Designing a helical minibinder against a Bdellovibrionales polyketide cyclase

How does a small helical protein grip a surface that is greasy, irregular and dotted with charge? That is the problem posed by this site on a polyketide cyclase from Bdellovibrionales, whose sequence here may represent a single domain. Helix, strand and loop all contribute nonpolar side chains, with lysines and acidic residues among them. A binder has to shield the nonpolar groups from water without burying charges that have no partner.

The target sequence is: MASIEKKENFKCTPSQLFSILSDYESYPDFLGDVKGISILKSTKTYKIVEYTVSIIKDITYQLRVKENKNKNISWTLEKGLMFKSLNGSWTLKDSKTKKGTTDVVYEVDMKLRLFAPKIIEKTLVEINLKTMMKSFKQRVKKLYG

The 63-residue minibinder starts as: NLEEKKEKLRELEAFLEKVEAEIRKAATMKVSPDIAMMYEFLRNMLIKSIRILKEDIREEEAQ

The predicted pose of the binder on its target:
């Protein structure tokens, strides 16, 4: 199974969380692997967001991003040599049990262009997701804690 | 659990060896820059993931 779903609770409102998740140009400030962000195109219905990631060498890819303000952010791969596909979403809802917080469903499906066993692809996503979630939770605490 | 994490680590390390072998092969055969970049990206993802998983295992063992 190549896709991952993760449920999380964030200690801020949906509009506060949406502002963090949609502020792509701030990602290099708190996501360790993101060296840079460029908004190549912005229309009423989508944005093209170019990621520059740097682990050892700079590698770029572009996501086509669709936003439903305060409710959802979703993306597909626009351009990127290393991926066959890269799709995902954030779905945001007010928590029914923890007032003033947001319940999130995060979904991601990643397929590499080079052959890798599905277990490797799944493991790579799971490990990176854990780190990414920690970083976003720390950002929420910094801005709204 | 700890044993599942150690098994995942072995899987990642074994696959990293295969990727590094492909990189060495590509260097001697002068493959296209695009193919070389794809292997290098995959190598980088594996190295990062292994580092994170090793730290997670070390933390769990210290409990």
């Amino acid at each position: 199974m190549a896709s991952i779903e993760k449920k999380e609770n964030f200690k801020c409102t949906p509009s506060q969380l949406f502002s963090i998740l949609s502020d792509y140009e701030s990602y290099p400030d708190f996501l360790g692997d993101v060296k840079g962000i460029s908004i190549l195109k912005s229309t009423k219905t989508y944005k093209i967001v170019e990621y520059t990631v740097s682990i050892i060498k700079d590698i770029t890819y572009q996501l086509r991003v669709k936003e439903n303000k305060n409710k959802n952010i979703s993306w597909t791969l626009e351009k990127g040599l290393m991926f066959k596909s890269l799709n995902g979403s954030w779905t945001l809802k007010d928590s029914k049990t923890k007032k003033g917080t947001t319940d999130v469903v995060y979904e991601v499906d990643m397929k590499l262009r080079l052959f890798a066993p599905k277990i490797i692809e799944k493991t790579l996503v799971e490990i990176n997701l854990k780190t990414m979630m920690k970083s976003f939770k720390q950002r929420v605490k910094k801005l709204y804690g | 659990n700890l044993e599942e994490k150690k098994e995942k680590l072995r899987e990642l390390e074994a696959f990293l060896e295969k990727v590094e072998a492909e990189i060495r092969k590509a260097a001697t055969m002068k493959v296209s820059p695009d193919i070389a970049m794809m292997y290098e990206f995959l190598r980088n993802m594996l190295i990062k993931s292994i580092r994170i998983l090793k730290e997670d295992i070390r933390e769990e063992e210290a409990q």

All structures and binding effects described here are computed predictions, not measurements.

Two binder helices meet the target. On the first, Leu12 and Phe15 lie against the target's Ile120 and its neighbours, and Lys8 forms a salt bridge with target Glu126. On the second, Met38 and Phe41 cover nonpolar groups around target Met82, while Lys48 and Asp56 pair with target Asp33 and Lys130, respectively. Each candidate is made from the best design so far, called the parent sequence, and is compared with it. Edits always refer to the binder.

The first candidate combines K8S with M38V and comes out far behind in the prediction. Lys8 rests on target Thr123 and pairs with target Glu126, whereas serine only grazes the threonine and makes no salt bridge. Met38 reaches the target's Leu81, Met82, Arg113 and Leu114, but the shorter valine misses the arginine. Either loss could matter, and the paired edits cannot be separated.

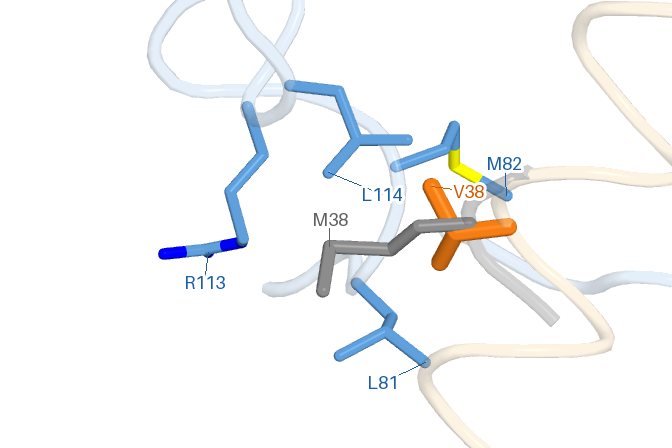
M38V is shown with the old side chain in gray, the new one in orange and target Leu81, Met82, Arg113 and Leu114 in blue. These views use one predicted model apiece and draw its polar contacts as dashes; a bond that most other predictions lack is treated as absent in the text.

L46F, on the second helix, is expected to reduce affinity greatly. Leucine only brushes target Ile120 and Leu124, and phenylalanine presses against both. However, the binder's Met45 loses its contact with target Leu124, while its Leu42 gains one with target Leu112. The ring may be forcing its neighbours to rearrange.

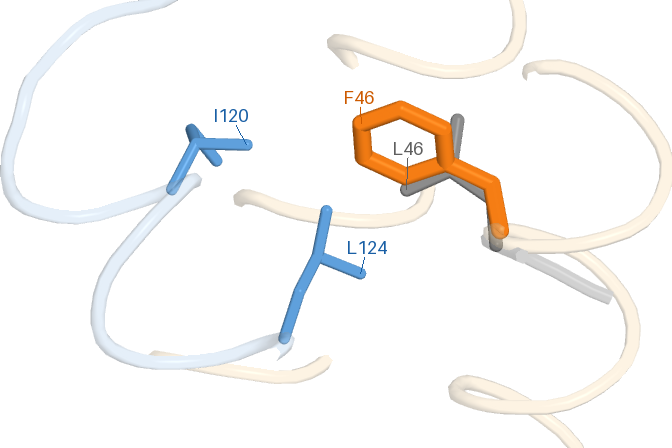
L46F is shown beside target Ile120 and Leu124.

For L46V, the predicted effect is negative. Valine makes a firmer contact with target Leu124 but gives up the light touch on target Ile120. Since a larger and a smaller side chain both fall behind, leucine's particular shape probably suits this space. Closer contact with the target does not guarantee a better design.

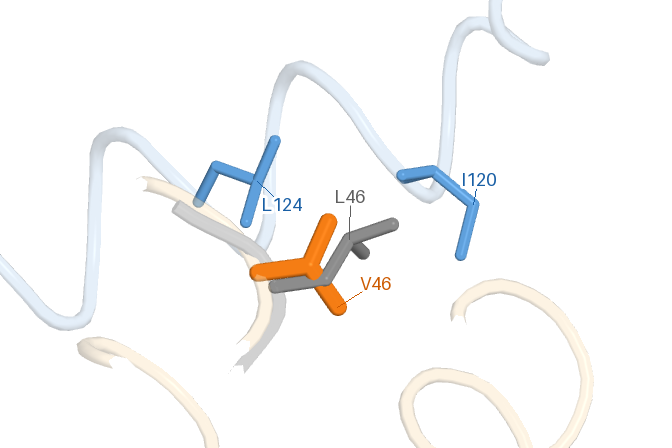
L46V is shown beside target Ile120 and Leu124.

The candidate carrying M37F and Y39R comes out ahead in the prediction. Met37 hardly reaches target Leu81, whereas phenylalanine lies against both that residue and target Ile59. Arg39 keeps the tyrosine's contact with target Leu114, although the binder's Phe41, Leu42 and Met45 lose some packing. A rigid ring spanning a strand and a loop is a plausible explanation, but neither edit is tested alone. Both enter the parent sequence.

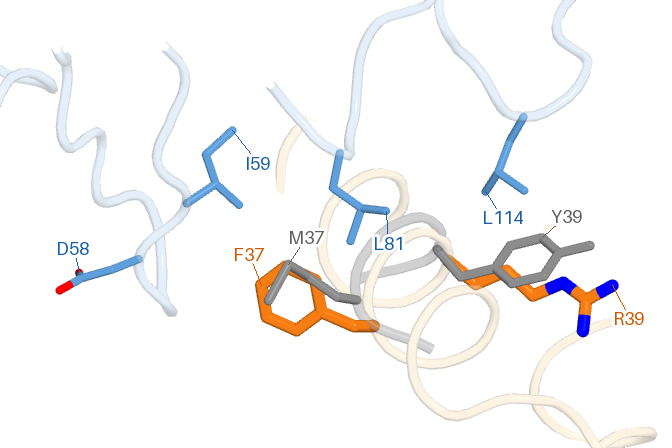
M37F and Y39R appear with target Asp58, Ile59, Leu81 and Leu114.

K48R leaves predicted affinity about the same. In this parent, Lys48 forms a salt bridge with target Asp33 and leans on target Ile55, and arginine does likewise. Both offer a positive charge on a long, partly nonpolar stem. The parent keeps its lysine.

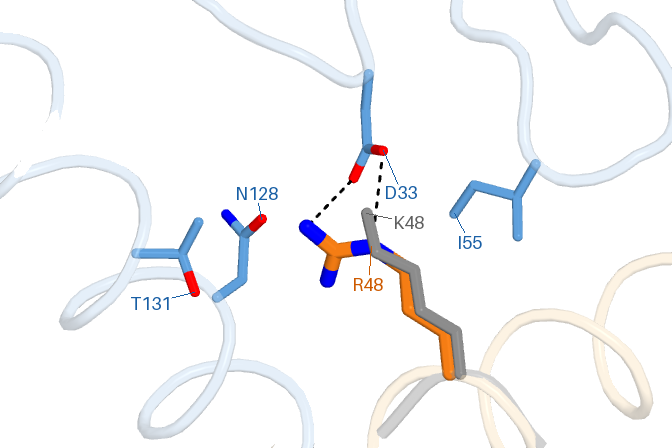
K48R appears with target Asp33, Ile55, Asn128 and Thr131.

With R39W and F41Q together, the prediction is essentially level. Tryptophan takes over arginine's contact with target Leu114. Gln41 still meets target Ile59 and Met82 but loses the ring's contact with target Ile55, and binder Phe37 slips off target Ile59. Position 41 may not need an aromatic ring, though the edits could be offsetting each other. Neither is kept.

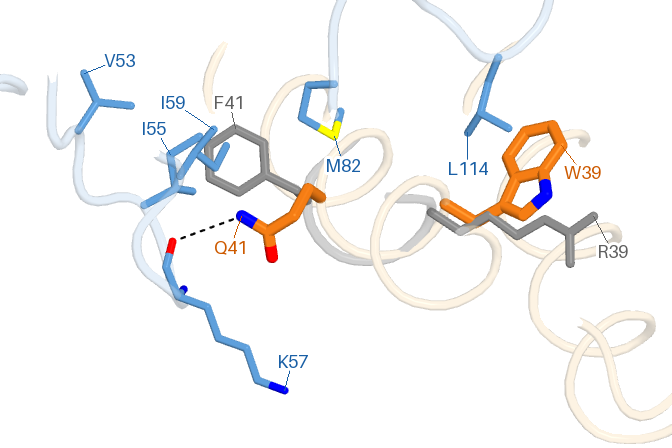
R39W and F41Q are drawn with target residues including Ile55, Ile59, Met82 and Leu114.

M38W has a strongly negative predicted effect. Tryptophan touches the same target residues as methionine, but the binder's Asp34 and Phe37 both lose hold of target Leu81. A reasonable inference is that slender, flexible methionine fits between these target loops, while the bulky indole pushes the surrounding surfaces apart.

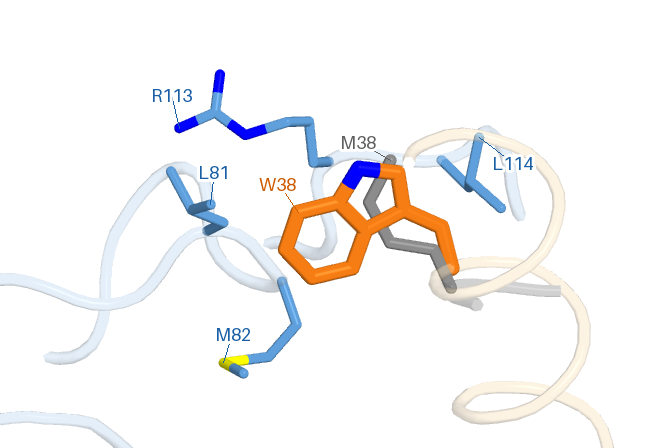
M38W is shown among target Leu81, Met82, Arg113 and Leu114.

S49G makes little difference to the prediction. Removing the serine side chain leaves only a faint contact with target Ile127, while binder Leu46 settles against target Leu124. The serine's contact appears dispensable or easily compensated, but the parent sequence stays as it is.

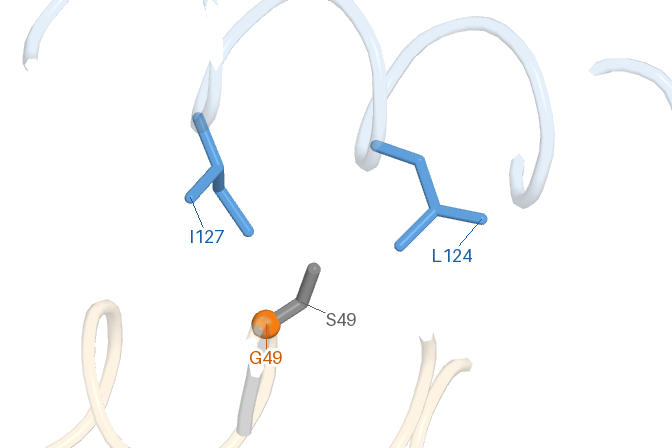
S49G is drawn beside target Leu124 and Ile127.

Pairing E11I with N44K is expected to reduce affinity. Ile11 rests on target Ile119 and Ile120, which glutamate only skims, but binder Leu12 loses its own contact with the latter. Lys44 retains asparagine's contact with target Ile56 and loses that with target Ile55. It also brings positive charge toward the loop bearing target Lys57, which may be unfavorable, though either edit could be responsible.

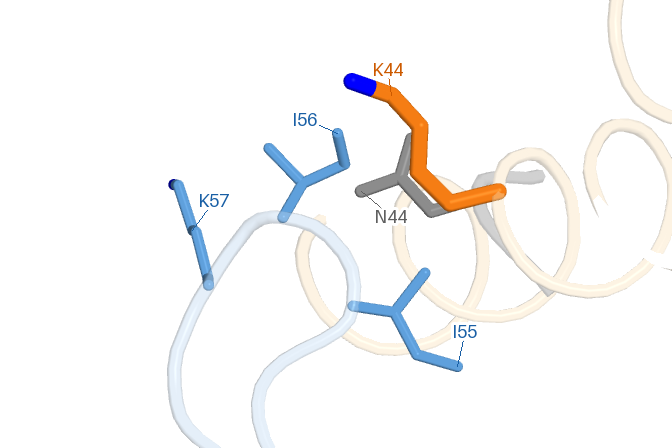
N44K appears with target Ile55, Ile56 and Lys57.

The candidate with L12I and M38I falls far behind in the prediction. Ile12 preserves leucine's contacts with target Ile120 and Thr123. Ile38, like valine earlier, fails to reach target Arg113. Elsewhere, binder Arg39, Phe41 and Ser49 lose their respective contacts with target Leu114, Ile55 and Ile127. Isoleucine branches close to the backbone, so it may sit awkwardly at either edited position.

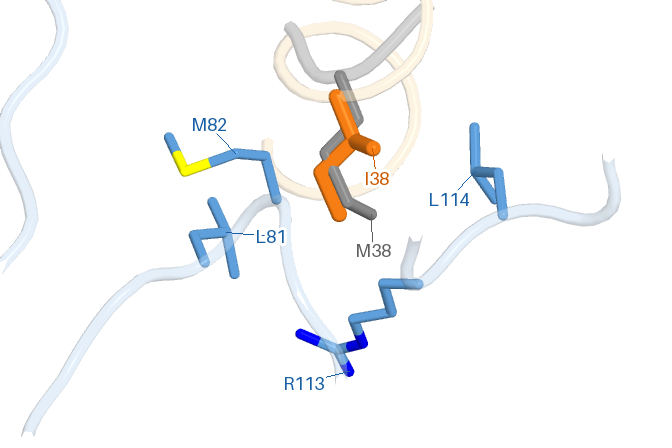
M38I is shown among target Leu81, Met82, Arg113 and Leu114.

F41Q with M45L comes out about even in the prediction. Gln41 again gives up target Ile55, and binder Phe37 again loses target Ile59. Leu45 keeps methionine's contact with target Ile55 and adds target Leu124. Glutamine is now tolerated alongside two different edits, which strengthens the case that position 41 has some latitude. The parent is unchanged.

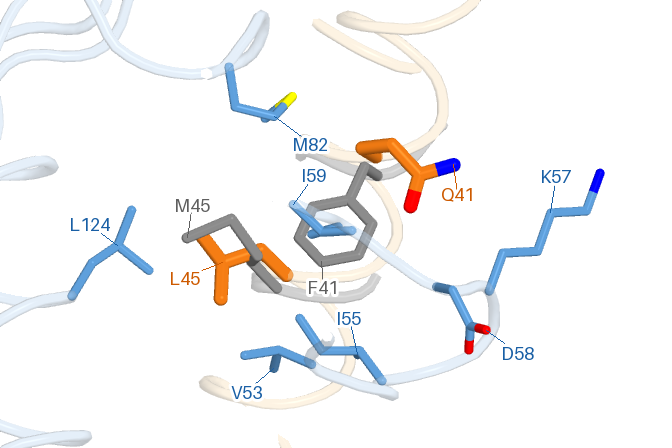
F41Q and M45L appear with target residues including Ile55, Ile59, Met82 and Leu124.

N44D is expected to enhance affinity. Aspartate is nearly the same shape as asparagine and lies against the same target residues, Ile55 and Ile56. The differences appear nearby: binder Glu40 gains a salt bridge with target Lys57, and binder Phe37 moves from target Leu81 onto that lysine. The added negative charge probably helps this stretch of helix engage the lysine, even though Asp44 does not form the bridge itself. The parent sequence now carries M37F, Y39R and N44D.

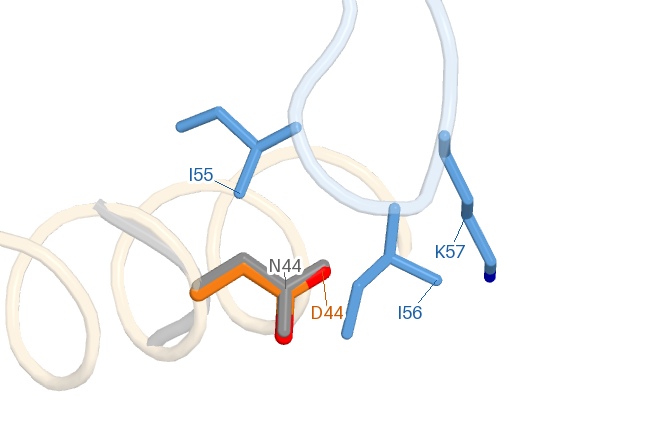
N44D appears with target Ile55, Ile56 and Lys57.

F15Y comes out behind in the prediction. Tyrosine keeps the ring's contacts with target Ala116, Pro117 and Ile120, and adds a hydrogen bond to the backbone of target Phe115. Packing shifts elsewhere, with some gains, but binder Leu12, Phe37 and Met38 lose target Ile120, Lys57 and Met82, respectively. The new bond may not repay that rearrangement and the cost of taking a hydroxyl group out of water.

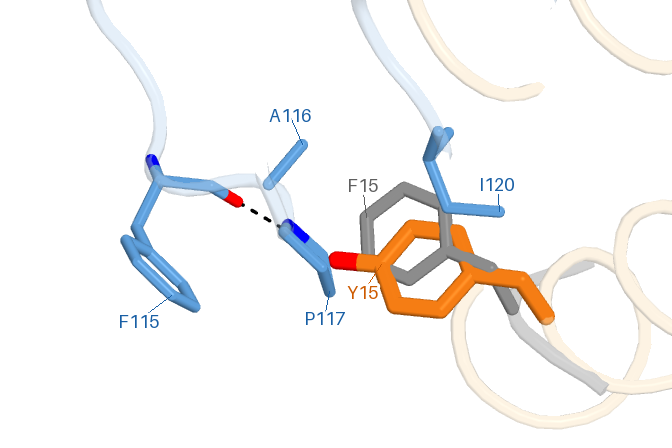
F15Y is drawn with target Phe115, Ala116, Pro117 and Ile120.

K48R, made in the updated parent, again has a neutral predicted effect. Both side chains pair with target Asp33 and rest on target Ile55. Agreement across two backgrounds suggests that either positive residue serves, and lysine remains.

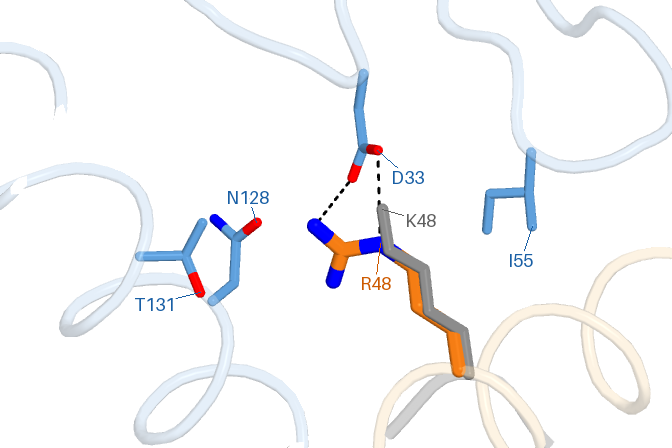
K48R is shown with target Asp33, Ile55, Asn128 and Thr131.

L46F in this parent is once more expected to reduce affinity sharply. The ring turns leucine's light contacts with target Ile120 and Leu124 into firm ones. Meanwhile, binder Phe37 leaves target Lys57 for target Leu81 and Met82, and binder Arg43 comes close to the like-charged lysine. These side effects differ from the earlier ones, so poor fit at position 46 is the likelier common cause.

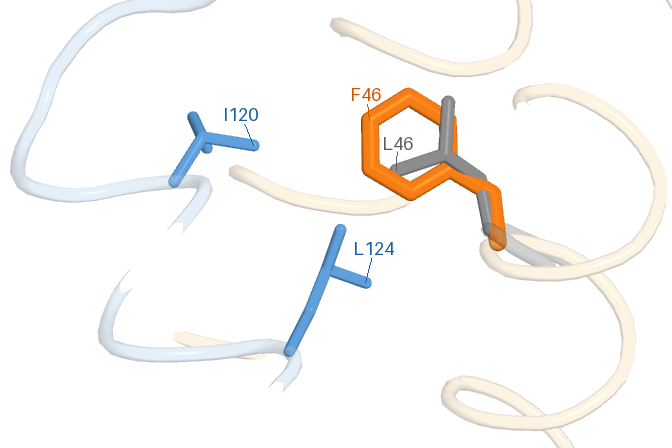
L46F is drawn with target Ile120 and Leu124.

Together, E11D and L53I leave the prediction roughly where it stands. Aspartate, like glutamate, only skims target Ile119 and Ile120, and isoleucine replaces leucine against target Ile127. Binder Leu12 loses target Ile120 with no evident net cost. Both edits preserve chemical character, and neither is carried forward.

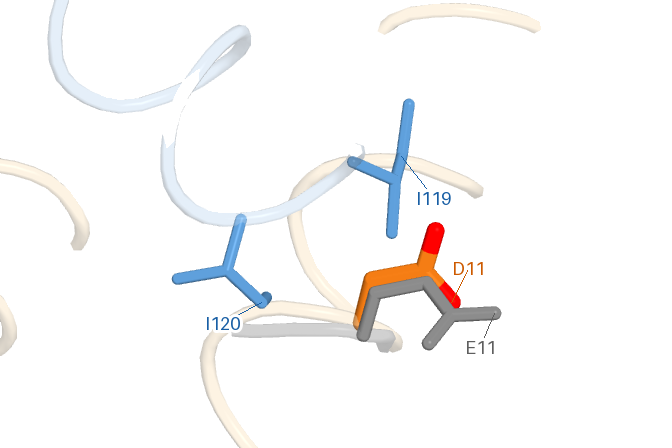
E11D appears beside target Ile119 and Ile120.

For E40L with L53F, the predicted effect is large and negative. Leu40 cannot make glutamate's salt bridge and scarcely reaches target Lys57. Phe53 sits on target Ile127 as leucine does. The missing charge pair is the visible loss, but the added bulk at position 53 could also contribute.

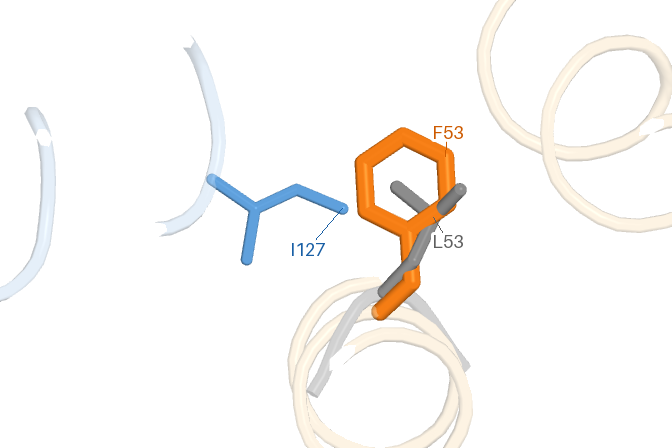
L53F is shown beside target Ile127.

D44E is expected to leave affinity about unchanged. The longer glutamate keeps target Ile55 and Ile56, reaches target Lys57, and hydrogen bonds to the backbone of the latter two. Binder Glu40 now rests against the lysine but no longer forms a salt bridge with it. These changes may cancel, and aspartate stays in the parent.

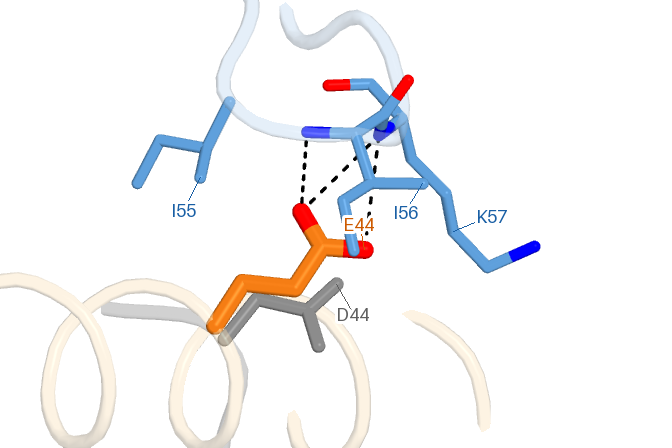
D44E appears with target Ile55, Ile56 and Lys57.

Combining K8G with L42V puts the candidate far behind in the prediction. Glycine loses both the contact with target Thr123 and the salt bridge with target Glu126, and it generally destabilizes helices. Val42 sits more firmly on target Leu112 and Leu114 than leucine does, but binder Met38 loses target Met82 and Leu114. Both helices are affected, so the cost cannot be assigned to one edit.

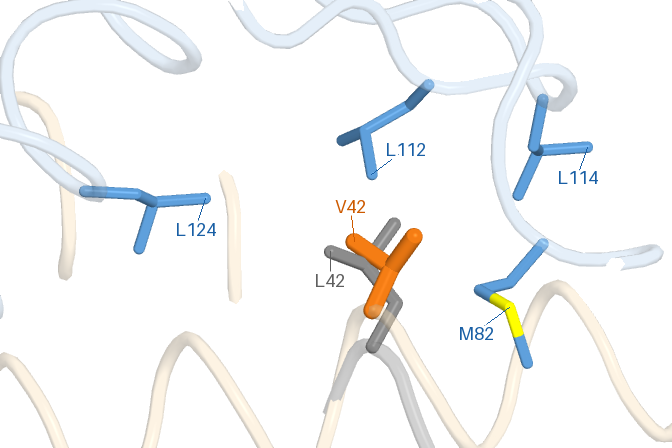
L42V is drawn among target Met82, Leu112, Leu114 and Leu124.

The best design overall carries M37F, Y39R and N44D. It comes out far ahead of the starting design in the prediction, and its interface is modelled with confidence.

Its sequence is: NLEEKKEKLRELEAFLEKVEAEIRKAATMKVSPDIAFMREFLRDMLIKSIRILKEDIREEEAQ

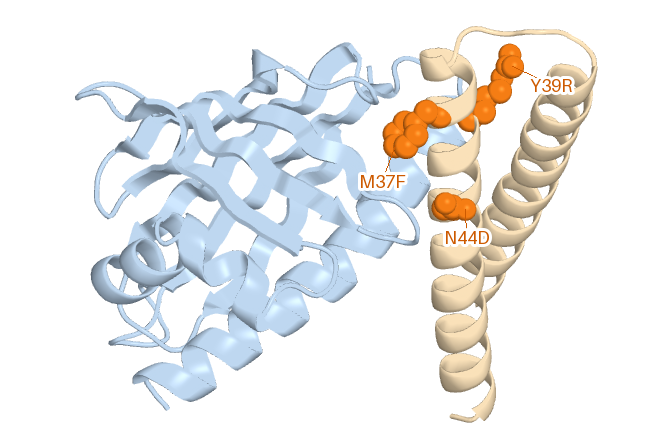
The whole final complex is shown with the target in pale blue, the binder in pale orange and the side chains changed by M37F, Y39R and N44D as orange spheres.

For this target, the predictions favor a closely fitted nonpolar face supported by complementary charges. On the binder's first helix, Leu12 and Phe15 cover the region around target Ile120. On the second, flexible Met38 fits between the target loops bearing Leu81 and Leu114, Phe37 (introduced together with Arg39) covers target Lys57 and Ile59, and Ile52 and Leu53 meet target Ile127. An acidic residue is favored at binder position 44, with Glu40 nearby to engage target Lys57, and either lysine or arginine serves at position 48 opposite target Asp33. Binder Lys8 and Glu40 look worth keeping, although each is replaced only alongside another edit. Binder positions 41 and 49 appear more forgiving.

The predictions disfavor tryptophan at binder position 38, phenylalanine or valine at 46, and tyrosine at 15. With less certainty, because the edits come in pairs, they also disfavor valine or isoleucine at 38 and lysine at 44. Several of these edits add a contact or a hydrogen bond and still fall behind, so each new interaction has to be weighed against the modelled packing it disturbs.